# Substitutions in a minibinder against a BrnT family toxin

The target was a BrnT family toxin from an unclassified Sphingobium.

Target sequence: MRIEYDPSKRQKTLDARGLDFESIVMMFDRFHLIRTDERKDYGEVRYIMLGLLDERPVICVWTPRGDAIRVISMRIADDDEREIYWRELDRSR

Starting minibinder: QWISKKQIVEALEDASPEEKKKLKKIFKSSKASFKKMAKFYSTFFKAYKKTGNYKKAVKKALKEN

This is the structural model for those sequences.
Amino acid sequence: MRIEYDPSKRQKTLDARGLDFESIVMMFDRFHLIRTDERKDYGEVRYIMLGLLDERPVICVWTPRGDAIRVISMRIADDDEREIYWRELDRSR
Amino acid sequence: QWISKKQIVEALEDASPEEKKKLKKIFKSSKASFKKMAKFYSTFFKAYKKTGNYKKAVKKALKEN
């Protein structure tokens, strides 16, 4: 399976936030939460994943593309999202 | 809302041993499993949107994985 993305957006996100779109693989390997992204009608299904990178909760938006996944965006979780992450992790143990 | 591995596993508490084993393998922590997880989530959410049934969506995602 390949990870796809806009290379320019990947580089901007890496430079600005220190988050690499390729790291989505590691987010799947740790505890994570998933929901559909219903903020707009994108003409495709998008998912919001709340996971962990470098011990910090991270939000990643992605969508399936055949045998690949496409990473749309990645950012550090906000305070509310971070609290959700740790609470749900505690509940999962 | 937010969906976790725990909720998915709990939806199949009364499922067959084979279904439970397959689910466990999909969510096993390894690099190879991220492909199976992504496919599982795609199928799960598509089915859940159509049926509104959490358990049916989990079973469909297992069947197609």

All structures and binding effects described here are computed estimates, which only experiments could confirm.

1. Per the model, binding after K35E moved neither up nor down, and the starting design remained the incumbent. In the binder's third helix, lysine and glutamate both rested against target M1. That contact probably relied on the carbon stem they share, leaving the charge at the tip unimportant.

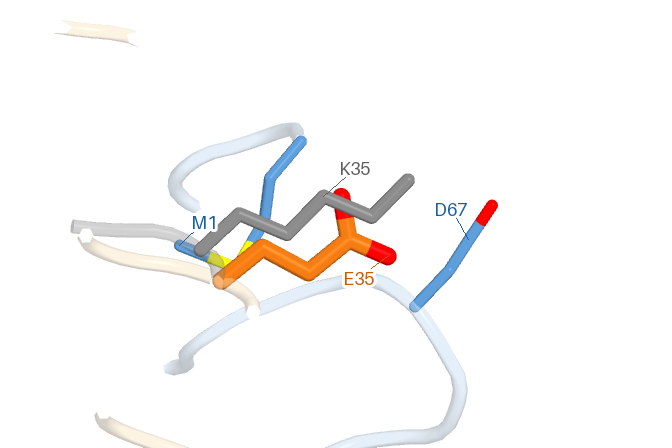
Binder substitution K35E near target M1 and D67, with the old side chain gray, the new one orange and target residues blue. Only one of the repeated predictions is pictured each time, with dashes for its possible hydrogen bonds; the discussion ignores those that don't recur across predictions.

2. My read on A38M/Y41W was a probable loss in affinity. In the third helix, M38 kept alanine's contact with target W62. Y41 had lain against target F28, H32 and I34 and hydrogen-bonded to H32, whereas W41 retained only I34. The binder also lost contact with target V25 at F34 and with M1 at K35. Two enlarged side chains may have crowded this face, though their effects could not be separated.

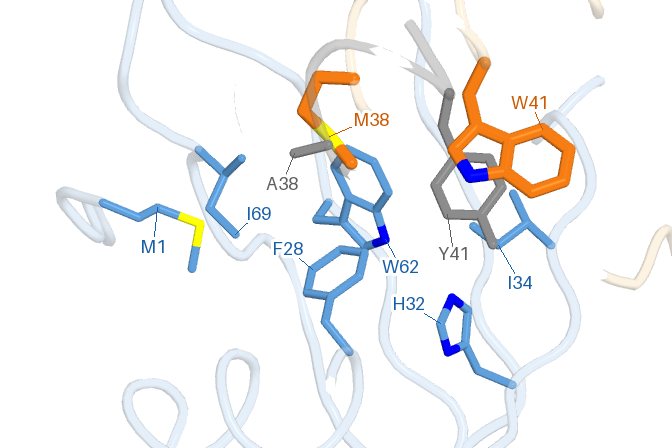
A38M/Y41W with target M1, F28, H32, I34, W62 and I69.

3. Grafting Y41Q/F45P onto the incumbent greatly loosened its predicted grip, and the mutant could not be placed reliably on the target. Besides Y41, it gave up F45, which had covered target I34, R35, T36 and Y47. Removing both aromatic rings sacrificed much of the third helix's binding surface, and proline may also have distorted the helix.

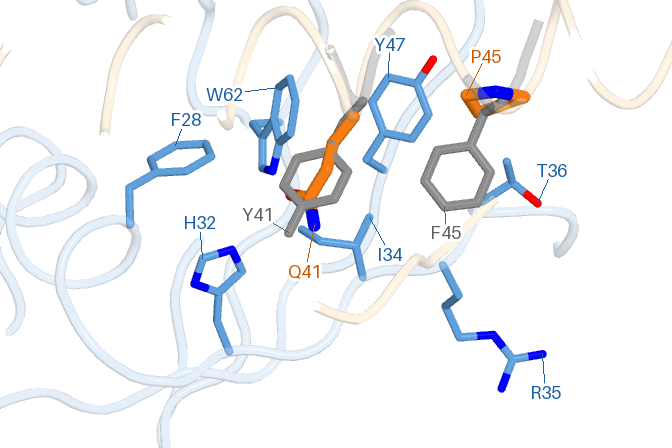
Y41Q/F45P laid onto the earlier design's pose, with target F28, H32, I34, R35, T36, Y47 and W62.

4. With I3F/S29G, modelled binding moved downward. Both positions lay in binder loops. F3 preserved the backbone hydrogen bond to target I34, and G29, like serine, only grazed target D29. Elsewhere, binder W2 lost target I84 and binder F34 lost target V25. This suggested a small shift in seating, which the contacts at the substituted positions did not explain.

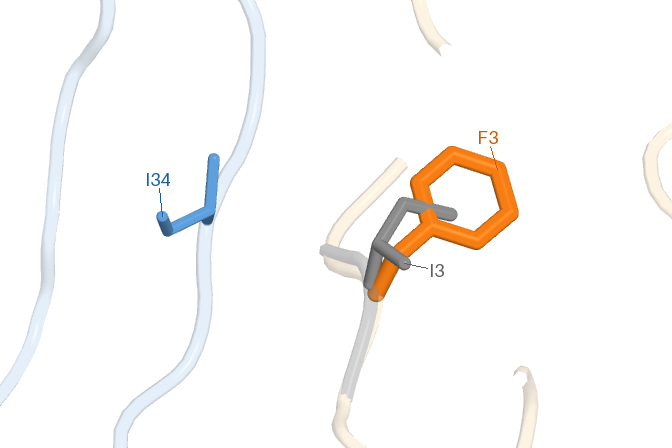
I3F with target I34.

5. W2F/K35E read as a probable loss in affinity, and its binding position was uncertain. W2, in the binder's opening loop, had nestled among target L33, I34, R35, I48, L50 and I84. Since K35E alone had made little difference, W2F was the likelier cause. Phenylalanine's single ring may be too small for this broad, mostly hydrophobic site.

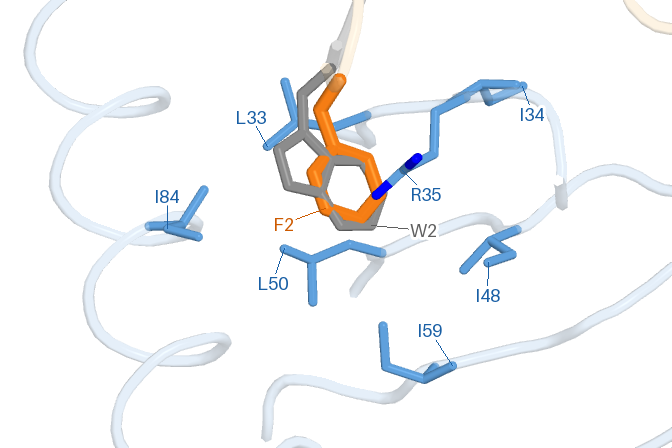
W2F with target L33, I34, R35, I48, L50, I59 and I84.

6. Introducing F34R greatly improved the predicted grip, and this mutant became the incumbent. In the third helix, phenylalanine had contacted target M1, V25 and F28. Arginine kept M1 and V25, hydrogen-bonded to the V25 backbone and formed a salt bridge with target D29. Its long stem apparently preserved enough packing while its charged tip found polar partners, outweighing the loss of F28 and of binder K35's contact with M1.

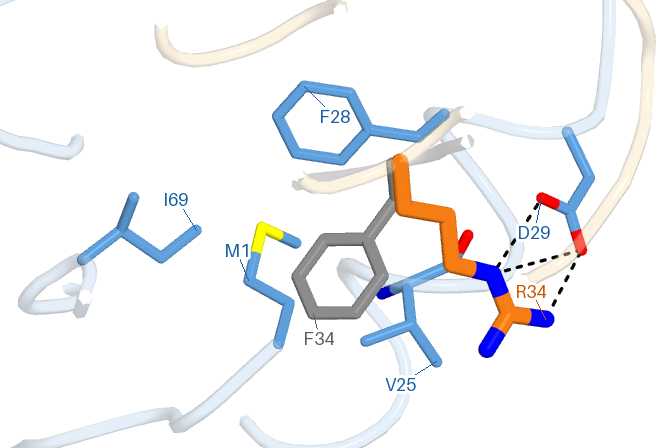
F34R with target M1, V25, F28, D29 and I69.

7. Computed binding after I3L stayed about level, so the incumbent stood. Leucine kept the backbone hydrogen bond to target I34 and added packing against that residue, while binder Y41 lost target F28. A bond between backbones requires no particular side chain, which may explain why this conservative exchange was tolerated.

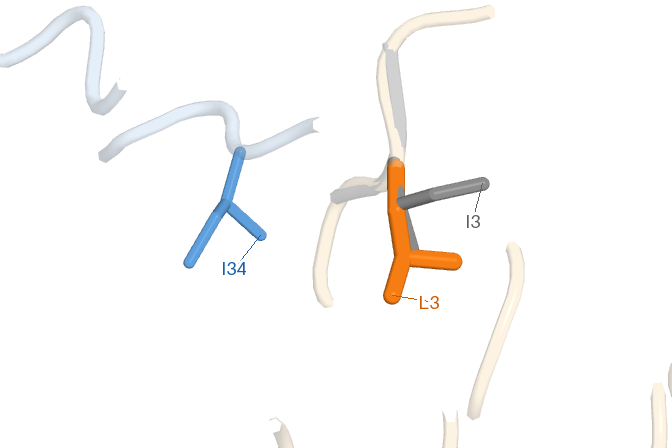
I3L with target I34.

8. I read K6R/A38V as a probable gain in affinity, and both substitutions were carried forward. In the first helix, R6 still contacted target R91 and S92. It traded lysine's hydrogen bond to the R91 backbone for a salt bridge with target E88, although it lay near R91's positive charge. A38 had by now been touching target F28 and W62, and valine also reached M1 and I69, plausibly filling spare hydrophobic space. Binder K35 regained M1, while Y41 lost F28. Either substitution, or both, could have supplied the gain.

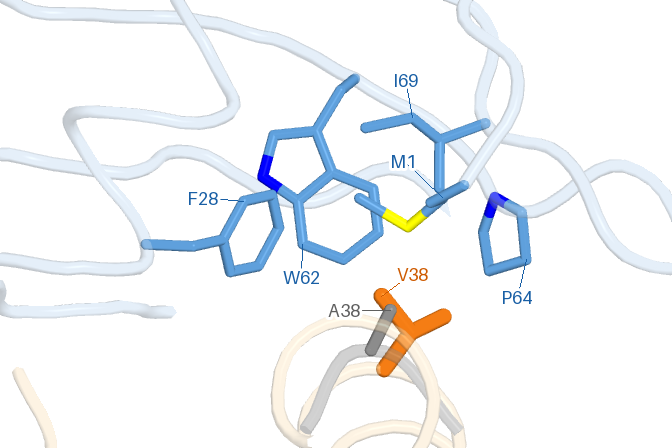
A38V with target M1, F28, W62, P64 and I69.

9. Grafting on V38Y/Y41E sharply weakened the predicted grip and left no dependable model of the complex. Tyrosine may have been too large for the space V38 occupied among target M1, F28, W62 and I69. Glutamate, meanwhile, put a charge where the Y41 ring had met target H32 and I34. Either could have disrupted this central patch.

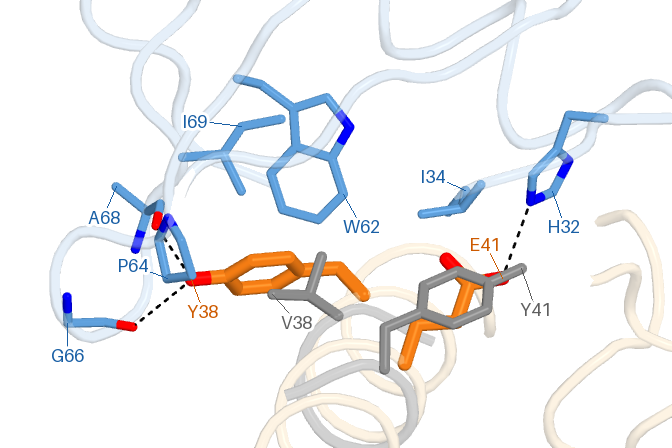
V38Y/Y41E with target H32, I34, W62, P64, G66, A68 and I69.

10. Per the model, S29G/R34K moved binding downward. Glycine lost a hydrogen bond that S29 made in this incumbent to the backbone of target D29. K34 kept the D29 salt bridge and the contacts with target M1 and V25, and added F28. However, binder V38 lost M1 and binder Y41 no longer packed against target H32. Preserving the salt bridge was not sufficient, and arginine's broader tip may have seated the helix better.

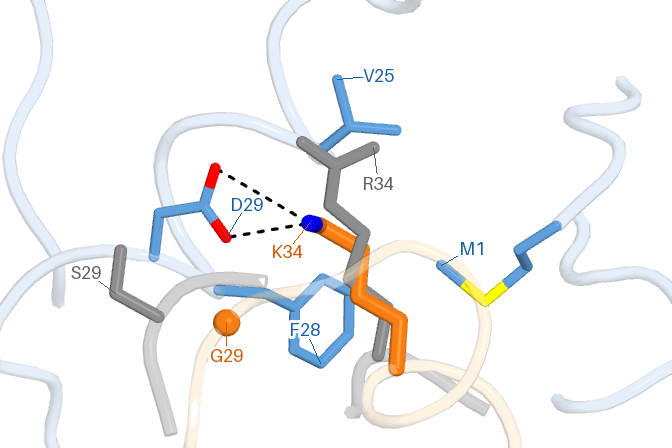
S29G/R34K with target M1, V25, F28 and D29.

11. My read on K31F was that affinity probably fell. This third-helix lysine had no persistent target partner, and phenylalanine merely brushed target M1. Binder K35 exchanged M1 for a salt bridge with target D67, and binder S29 gained packing against target D29. These contacts offered no clear explanation, though a largely exposed ring would earn little in return for replacing a charged surface residue.

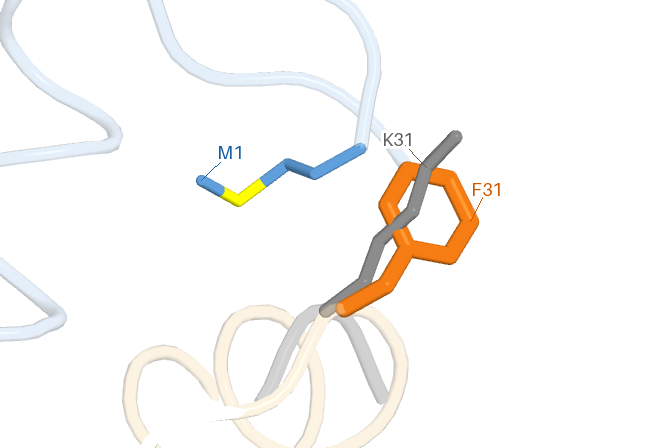
K31F with target M1.

12. Adding S42K left the predicted grip essentially unchanged, and the incumbent was retained. Serine, in the third helix, had skimmed target Y47, whereas lysine reached target P64. A flexible side chain leaning on a proline, with no salt bridge to secure it, probably contributed little.

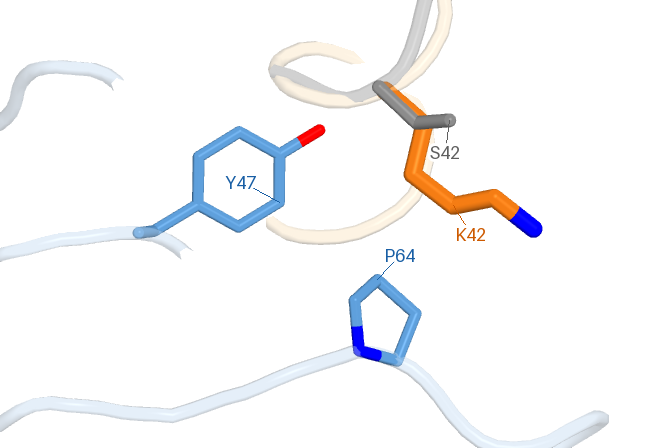
S42K with target Y47 and P64.

13. After S30Y/K35W, modelled binding dropped steeply. In the binder's loop, Y30 made only glancing contact with target D29, as serine had. W35 kept target M1 and extended to D67 and A68, but binder V38 lost M1. The added bulk may have disturbed neighbouring packing, though neither substitution was tested alone. A wider footprint did not guarantee a better design.

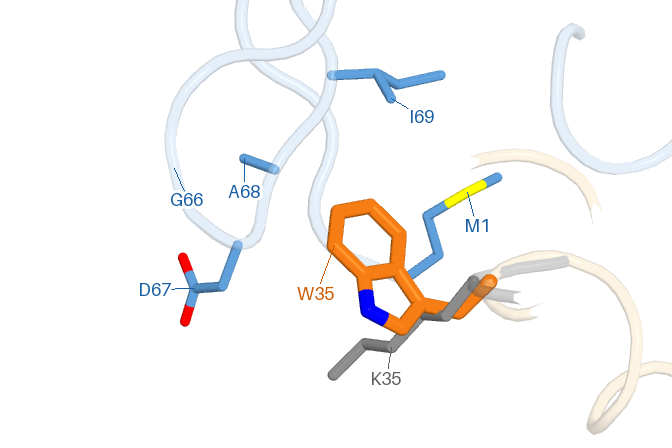
K35W with target M1, G66, D67, A68 and I69.

14. K35R/M37R read as a probable large loss in affinity. R35 left target M1 for D67. In the same helix, M37 had rested on target F28, and arginine replaced that packing with a hydrogen bond to the F28 backbone and a salt bridge to target D29. Since binder R34 already paired with D29, another positive charge may have been poor compensation for the lost hydrophobic contacts.

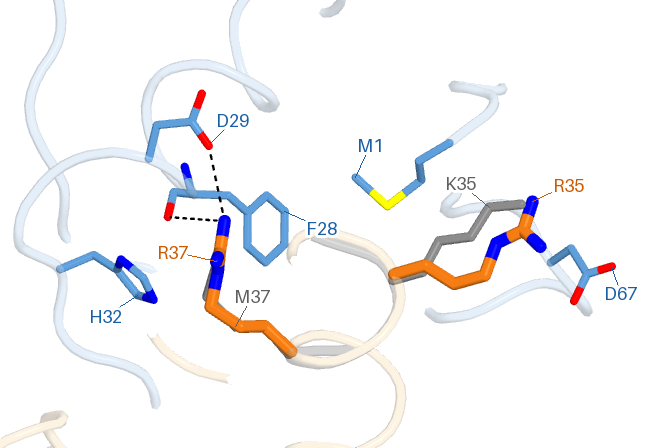
K35R/M37R with target M1, F28, D29, H32 and D67.

15. Grafting I3W/R34Q onto the incumbent loosened its predicted grip. W3 kept the backbone bond to target I34 without adding packing. Q34 contacted target M1 and F28 and hydrogen-bonded to D29 and the V25 backbone, but being neutral, it could not keep the salt bridge. Binder S29 gained packing against D29, while Y41 lost packing against target H32. The missing charge was a plausible cause, although the bulky W3 could also have contributed.

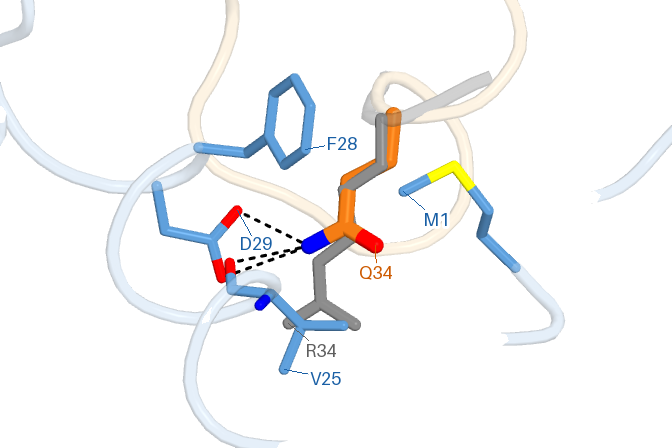
R34Q with target M1, V25, F28 and D29.

16. Per the model, binding after S29G/N53S moved upward, making this mutant the incumbent. G29 gave up serine's hydrogen bond to the target D29 backbone, and loop position 53 had no lasting target contact with either side chain. Binder M37 gained target H32. The contacts did not readily explain the gain, which may have come from altered loop geometry. S29G had also appeared in two mutants predicted to bind less well, so it could not be credited alone.

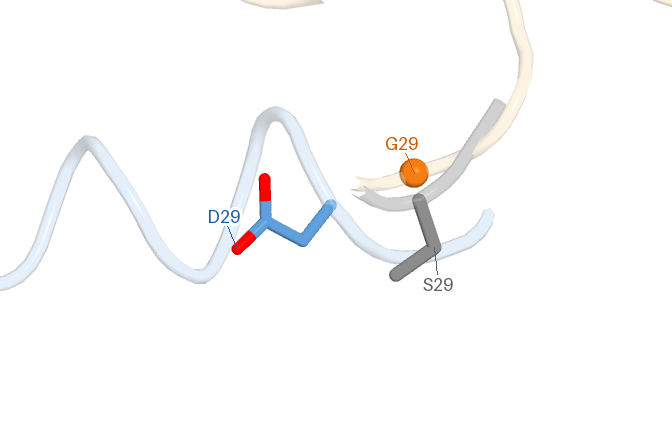
S29G with target D29.

17. My read on K36A/S42K was probably no real difference, and the incumbent stayed. Position 36, in the third helix, had no regular target contact as lysine or alanine. K42 again exchanged a faint touch on target Y47 for contact with P64. Together with the earlier S42K mutant, this suggested that both positions were peripheral.

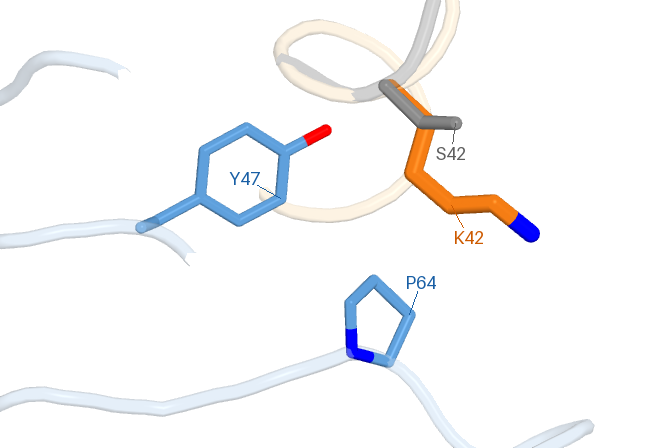
S42K with target Y47 and P64.

The best design overall was mutant 16, carrying K6R/S29G/F34R/A38V/N53S. It had a confidently modelled interface and was predicted to bind far better than the starting design.

Final minibinder: QWISKRQIVEALEDASPEEKKKLKKIFKGSKASRKKMVKFYSTFFKAYKKTGSYKKAVKKALKEN

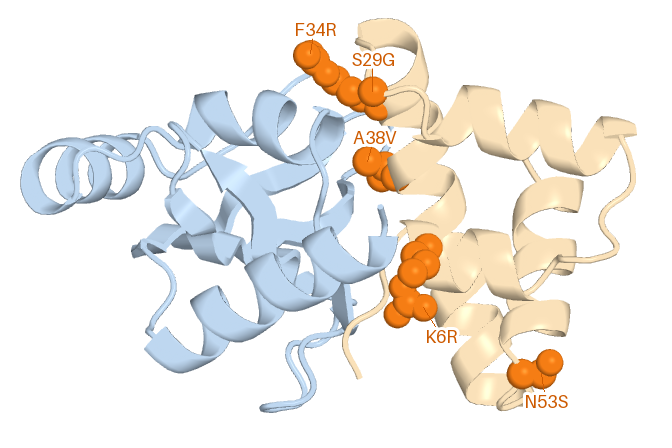
The final complex, with the target pale blue, the binder pale orange and side chains that differ from the start shown as orange spheres.

For this target, the predictions favored a hydrophobic center with well-placed charges at its edges. At the binder's N-terminus, they favored tryptophan at position 2, set among target L33, I34, R35, I48, L50, I59 and I84. Beside it, isoleucine or leucine at position 3 supplied a backbone hydrogen bond to target I34, and S4 rested against target F31.

Along the binder's third helix, the favored arrangement was methionine at 37 against target F28 and H32, and a compact valine at 38 against M1, F28, W62 and I69. Aromatic rings completed it, with Y41 hydrogen-bonded to target H32 and F45 covering target I34 through T36 and Y47. The clearest single gain came from arginine at binder position 34, which combined packing with a salt bridge to target D29. Arginine at 6, paired with target E88, was favored in combination with V38.

The predictions were largely indifferent to glutamate at binder position 35, alanine at 36 and lysine at 42. They disfavored phenylalanine at 31 and mutants that shrank W2, replaced R34 or Y41, put a charge at 37, or added large side chains at 3, 35 or 38. Most of those cautions came from paired substitutions, so they apply most firmly to the combinations tested.